Biochemist: A binder at this site must cover exposed hydrophobic side chains while coping with the charged groups among them, which are costly to strip of water. The target is a PadR family transcriptional regulator and the binder a nanobody, each numbered sequentially along its chain.

Target: MSVRSQLLKGVLDGCVLSIIEKETVYGYELSKKLQEAGLDDVSEGTIYPVLLRLQKNGYIRGDMRPSESGPNRKYYSLTDEGRAALNELAVEWERIAEPVTSLMKRGNKND

Starting nanobody: EVQLVESGGGVVQPGRSLRLSCAASGFTFSDYDMHWVRQAPGKGLEWIGNIDVVGQAYYNPSLKSLVTISRDDSTNTLYLQMNSLRAEDTAIYYCARASFDGSISYSRDSRGSWGKGTLVTVSS

The predicted pose of the binder on its target:
Amino acid sequence: MSVRSQLLKGVLDGCVLSIIEKETVYGYELSKKLQEAGLDDVSEGTIYPVLLRLQKNGYIRGDMRPSESGPNRKYYSLTDEGRAALNELAVEWERIAEPVTSLMKRGNKND
Amino acid sequence: EVQLVESGGGVVQPGRSLRLSCAASGFTFSDYDMHWVRQAPGKGLEWIGNIDVVGQAYYNPSLKSLVTISRDDSTNTLYLQMNSLRAEDTAIYYCARASFDGSISYSRDSRGSWGKGTLVTVSS
Repeated sequence: MSVRSQLLKGVLDGCVLSIIEKETVYGYELSKKLQEAGLDDVSEGTIYPVLLRLQKNGYIRGDMRPSESGPNRKYYSLTDEGRAALNELAVEWERIAEPVTSLMKRGNKND
Repeated sequence: EVQLVESGGGVVQPGRSLRLSCAASGFTFSDYDMHWVRQAPGKGLEWIGNIDVVGQAYYNPSLKSLVTISRDDSTNTLYLQMNSLRAEDTAIYYCARASFDGSISYSRDSRGSWGKGTLVTVSS
């Protein structure tokens, strides 16, 4: 358990929901999109428990889709409840991000 | 120590119905999509369908009018209901636990994901 993983706990759901809102994806595509956004140390072992939780809470739904050359894959899309959860999370993140940053400053640093 | 044990197979007459069960242990059953697969004598594996963690089932289009998949998370049991059985439905029927992405392993590796199967013979 890393310090970064502890800090991401609680906001990773919002990151995942945000990606799924923009396009229907399966688990590997989701991992790649998190990496492209700069969260390149989020493993599949971290992502799949998030997807399971979001499905069970009714925030996303999975749909098995055929593949021309491989197995059917489970693709995710947002439910109405998931969209509402994402909006609420985004609003709360905006409210806390600046205060948290301000409180955690450790002083001036030169690069 | 994933264990999947199929039961309910046997000899049945054409036109009859049969329900197979798959008892799961050694993992949190409610966290995994589950699959049914069959293998007729001398044939390759044929995917029957799956059921996801919220109870939505998906079927091989060639079989969807003949089968129903259900799960009971309180008893860790997966079910396959088969109707209007024909001689061509004679096969060994396997249950399998999906990977986290909902798919099953292309290699039928008993350590990871599959039961030993139950034989269904449809015969007059």

Structural biologist: All the structures and outcomes here are computed, and none is measured. In the starting model, the nanobody's three binding loops, CDR1 to CDR3, meet a surface of helices and strands. Each mutant is compared with the working design, the best one so far.

Biochemist: What does Y58F in CDR2 do?

Structural biologist: It is predicted to be helpful, and becomes the working design. Removing the hydroxyl costs a hydrogen bond to the target's Gly62 backbone, but the ring still lies against Asp63 and Met64. That bond may not repay the cost of desolvating the hydroxyl.

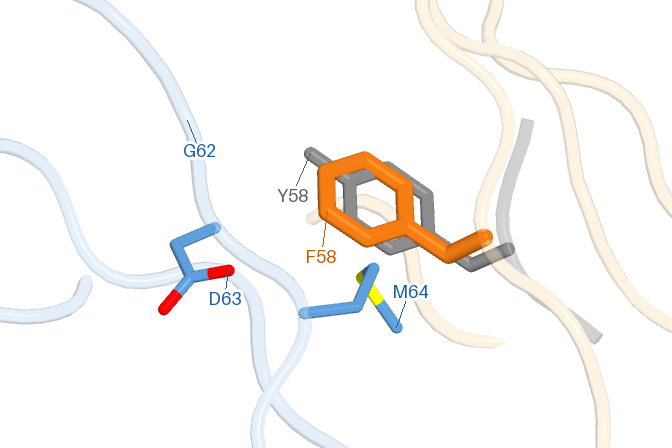
Y58F, with the old side chain in gray, the new one in orange and target Gly62, Asp63 and Met64 in blue. Each close-up shows one of several predicted models, with close polar atoms joined by dashes; the text follows the consensus of the predictions, so the two can differ.

Biochemist: And F100L, in CDR3?

Structural biologist: It is predicted to be harmless, with no gain, so Phe100 stays. Leucine rests against target Tyr48 as phenylalanine does, suggesting that either hydrophobic side chain can supply this contact.

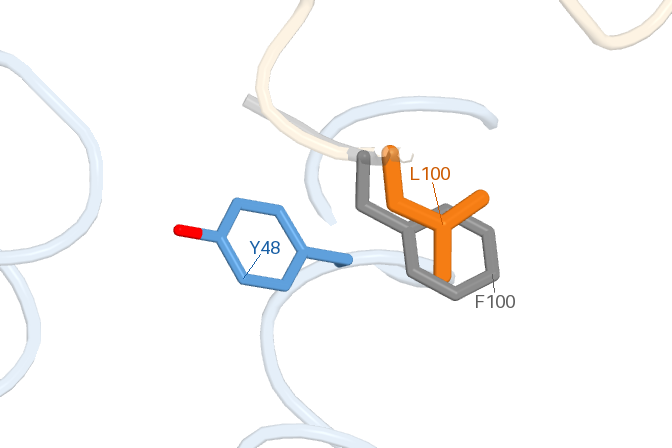
F100L beside target Tyr48.

Biochemist: What about a smaller residue at 58, F58T?

Structural biologist: Predicted binding is about the same, and Phe58 is kept. Threonine no longer reaches target Asp63 but still meets Met64, which may be the more useful partner on that strand.

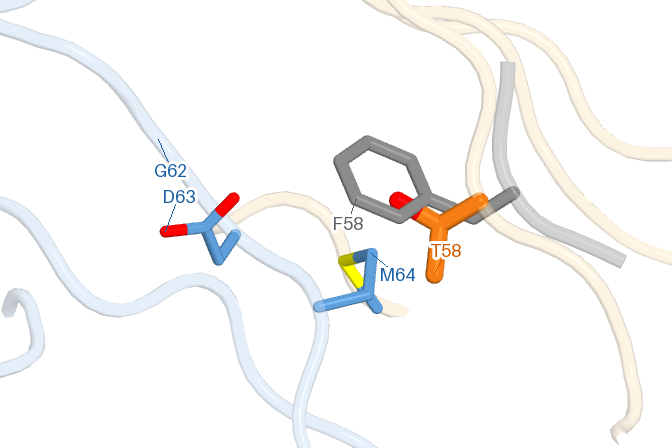
F58T with target Gly62, Asp63 and Met64.

Biochemist: Next door in CDR2, how does A57T fare?

Structural biologist: The calculation favors it, and it is carried forward. Neither residue makes a lasting target contact. Elsewhere, binder Tyr32 gains packing against target Tyr48, Asp52 a salt bridge to target Lys74, and Gln56 a hydrogen bond to the target's Gly62 backbone, while Val53 leaves target Lys56. The benefit looks indirect, perhaps through how the loop sits.

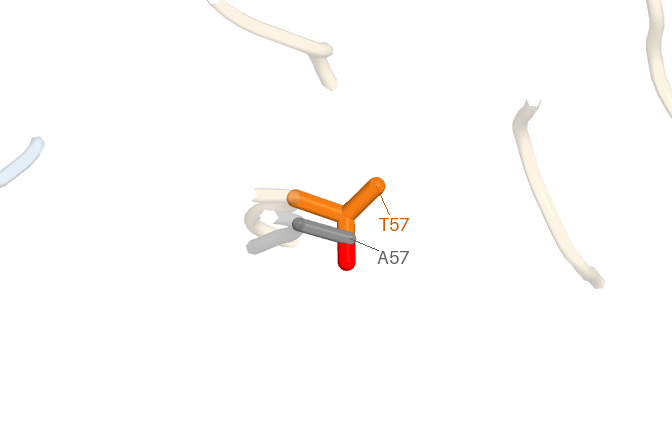
A57T, with no target residue near enough to draw.

Biochemist: What happens with D101T in CDR3?

Structural biologist: Predicted binding is weaker. Asp101 touches target Tyr26 and hydrogen-bonds to the Tyr28 backbone, while its own backbone pairs with that of target Lys74. Threonine merely leans on Tyr28, and the salt bridge from binder Asp52 goes too. A new bond from binder Ser103 to the target's Asn72 backbone apparently cannot compensate.

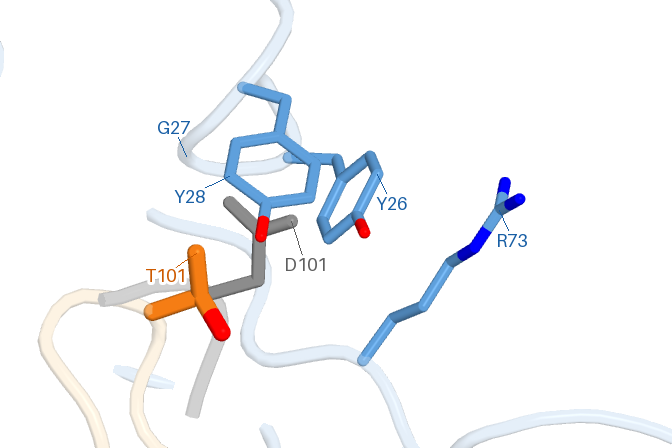
D101T among target Tyr26, Gly27, Tyr28 and Arg73.

Biochemist: Moving to CDR1, what of D31I?

Structural biologist: This substitution is predicted to be very damaging. Asp31 sits against a target helix, with a salt bridge to Lys56, a backbone hydrogen bond to Tyr48 and packing against Leu52. Isoleucine, being uncharged, cannot pair with lysine, and keeps only the Leu52 contact.

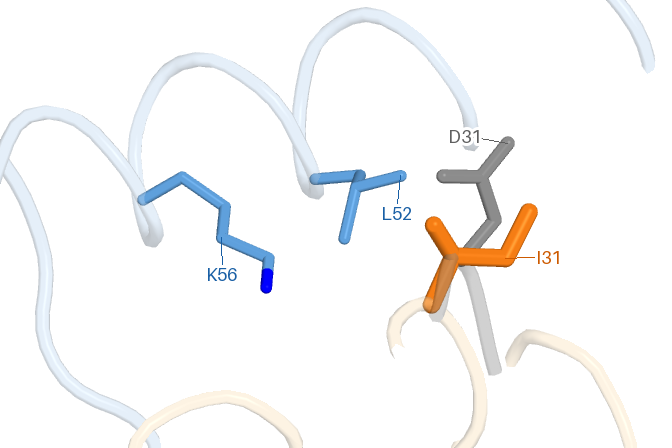
D31I with target Leu52 and Lys56.

Biochemist: And D33L, in the same loop?

Structural biologist: The mutant is predicted to bind much more weakly. Asp33 lies along target Lys74 and forms a salt bridge with it, whereas leucine only grazes that lysine and Met64. Losing the charge pair is the likely cause.

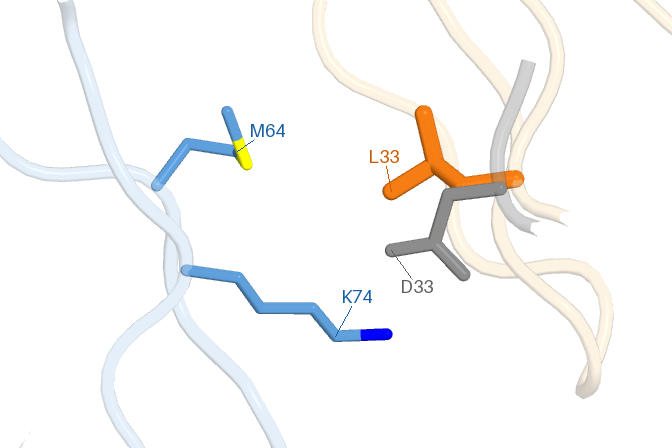
D33L near target Met64 and Lys74.

Biochemist: Suppose position 101 takes a large ring, D101W?

Structural biologist: That is disfavored by the calculation. Tryptophan spreads over target Tyr26, Gly27, Tyr28, Glu44, Ile47 and Leu51, but gives up the hydrogen bonds to the target's backbone. Threonine loses them too, so polar anchoring seems to matter more here than the area covered.

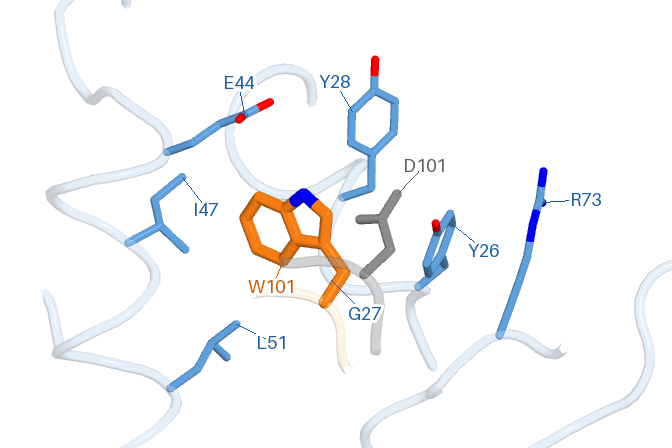
D101W with target Tyr26, Gly27, Tyr28, Glu44, Ile47, Leu51 and Arg73.

Biochemist: How does D31L compare with the working design?

Structural biologist: Its predicted binding is far weaker. Like isoleucine, leucine holds on to target Leu52 without the bonds to Lys56 and Tyr48. A different hydrophobic shape does not appear to replace the carboxylate.

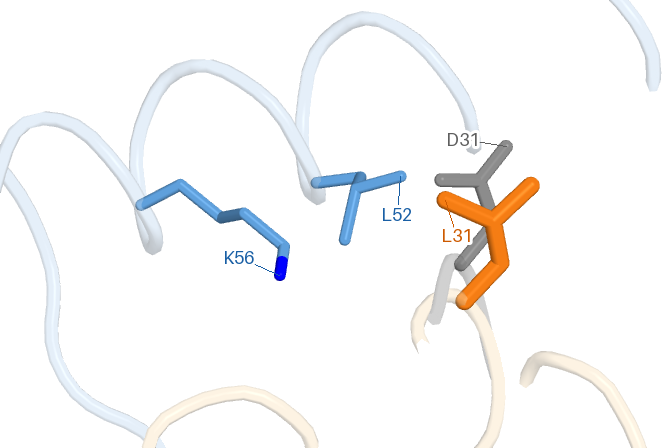
D31L beside target Leu52 and Lys56.

Biochemist: What does adding a hydroxyl do, in F100Y?

Structural biologist: It is predicted to be harmful. In the current working design, Phe100 nestles among target Gly27, Glu44, Ile47 and Tyr48, and tyrosine retains only Tyr48. Binder Asp31 and Tyr32 also lose their hold on Tyr48. The hydroxyl may be too polar or bulky for this spot.

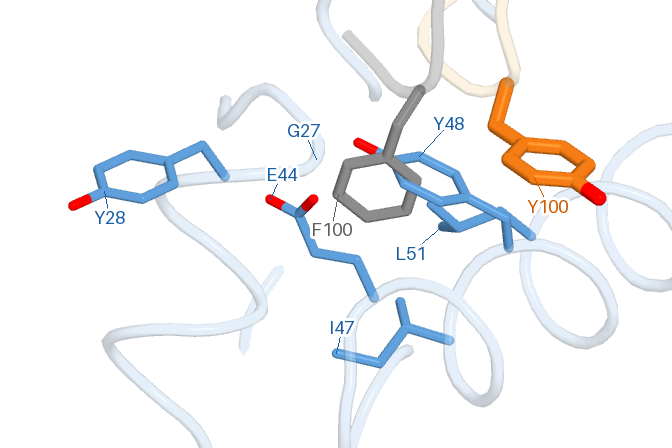
F100Y among target Gly27, Tyr28, Glu44, Ile47, Tyr48 and Leu51.

Biochemist: And a positive charge in CDR2, F58K?

Structural biologist: This mutant is predicted to bind more weakly. Lysine still touches target Met64, and adds a hydrogen bond to its backbone and a salt bridge to Asp63, so the local contacts don't explain the result. The cost may lie farther off, where binder Tyr32 and Phe100 lose packing.

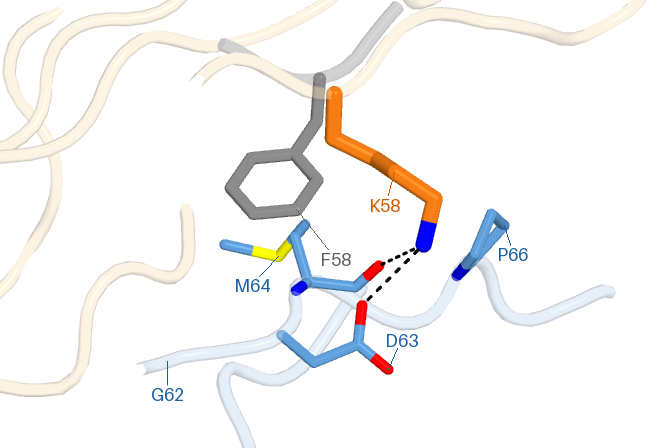
F58K with target Gly62, Asp63, Met64 and Pro66.

Biochemist: What about I104V in CDR3?

Structural biologist: Predicted binding is stronger, and Val104 joins the working design. Isoleucine just brushes target Pro71, and the shorter valine has no persistent partner on the target. The contacts leave this gain unexplained.

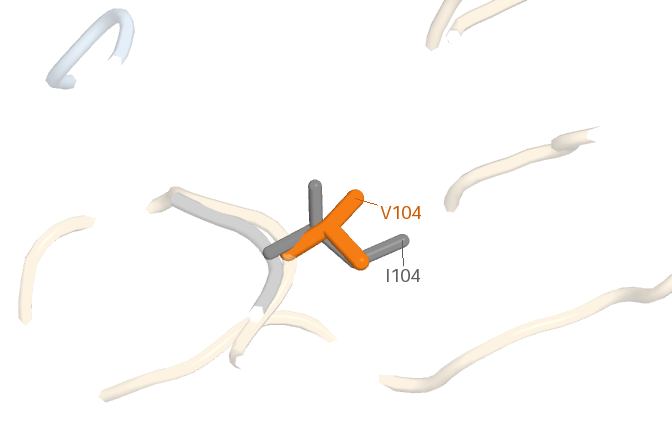
I104V, with no target residue close enough to show.

Biochemist: On that background, how does F100N do?

Structural biologist: The calculation disfavors it. Asparagine keeps target Tyr48 but loses Gly27, Glu44 and Ile47. A small polar amide probably cannot fill the space that the ring occupies between these helices.

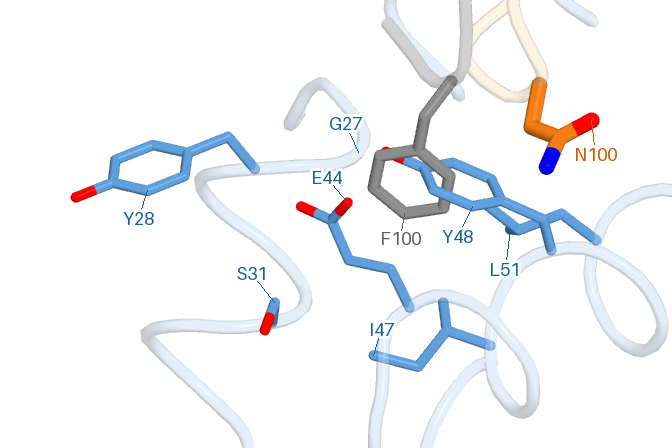
F100N with nearby target residues, including Gly27, Glu44, Ile47 and Tyr48.

Biochemist: And a longer side chain, F100R?

Structural biologist: It is predicted to be severely harmful. Arginine also keeps only target Tyr48, and binder Tyr32, Asp33 and Asn50 lose packing. Its charged tip is presumably ill suited to a place that accommodates a nonpolar ring.

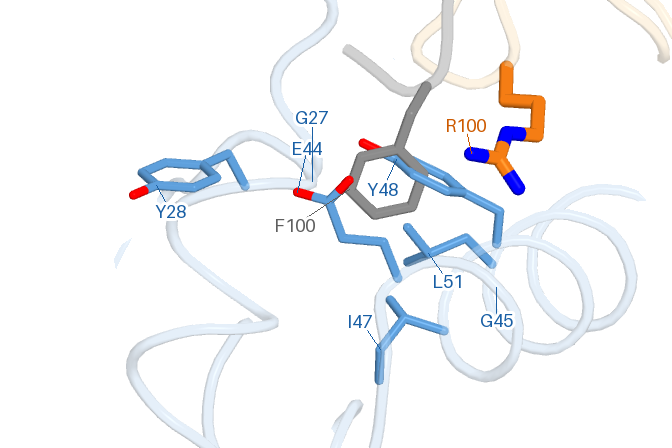
F100R near target residues including Gly27, Glu44, Gly45, Ile47 and Tyr48.

Biochemist: What about the opposite charge, F100E?

Structural biologist: Binding is predicted to be weaker than for the working design. The nanobody shifts on the target, and glutamate is left touching just Tyr48. Since either charge is disfavored, polarity itself seems to be a problem.

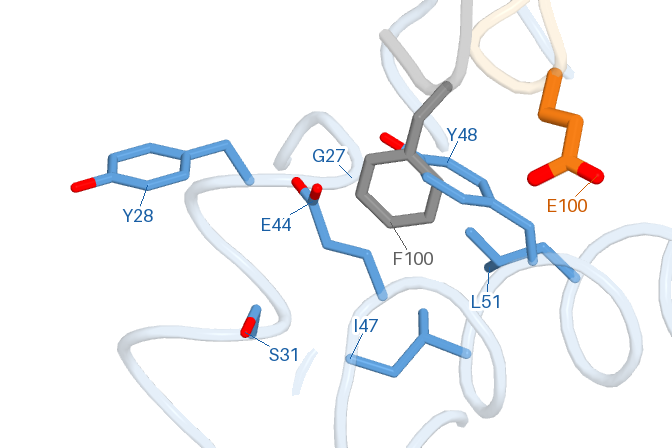
F100E among target residues including Gly27, Ser31, Glu44, Ile47 and Tyr48.

Biochemist: And D31L, now with Val104 present?

Structural biologist: Again it is predicted to be highly damaging. Leucine touches target Leu52 but lacks the Lys56 salt bridge and the backbone bond to Tyr48. This time no contacts are lost elsewhere, which points more directly to Asp31's own interactions.

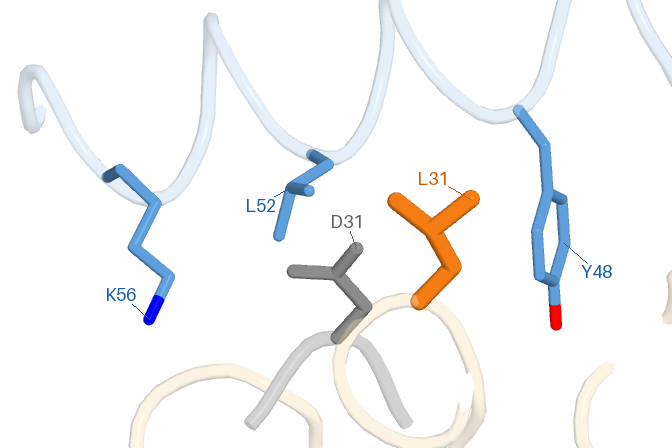
D31L with target Tyr48, Leu52 and Lys56.

Biochemist: Which design ranks highest overall?

Structural biologist: The one carrying A57T, Y58F and I104V. It is predicted to bind much more tightly than the start, and its interface is modelled with confidence.

Final nanobody: EVQLVESGGGVVQPGRSLRLSCAASGFTFSDYDMHWVRQAPGKGLEWIGNIDVVGQTFYNPSLKSLVTISRDDSTNTLYLQMNSLRAEDTAIYYCARASFDGSVSYSRDSRGSWGKGTLVTVSS

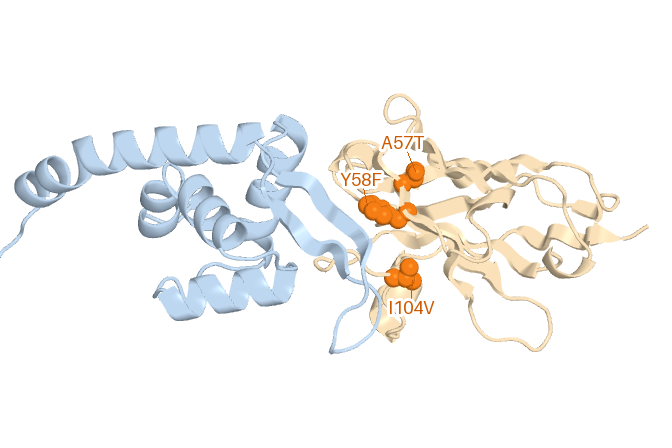
The final complex, with the target pale blue, the binder pale orange and side chains that differ from the start as orange spheres.

Biochemist: So what does this target want from a binder?

Structural biologist: The predictions favor aspartates at binder positions 31 and 33, paired with target Lys56 and Lys74, and another at 101, bonded to the target's backbone. Position 100 wants a hydrophobic side chain by target Ile47 and Tyr48. Phenylalanine serves, and leucine is tolerated in an earlier background where the ring meets only Tyr48. At 58, the calculation favors phenylalanine against target Met64 and tolerates threonine. Binder Thr57 and Val104 are favored without steady target contacts.

The predictions argue most strongly against aliphatic replacements at 31 or 33 and arginine at 100. They also disfavor tyrosine, asparagine or glutamate at 100, threonine or tryptophan at 101, and tyrosine or lysine at 58, even where such a residue makes extra contacts of its own.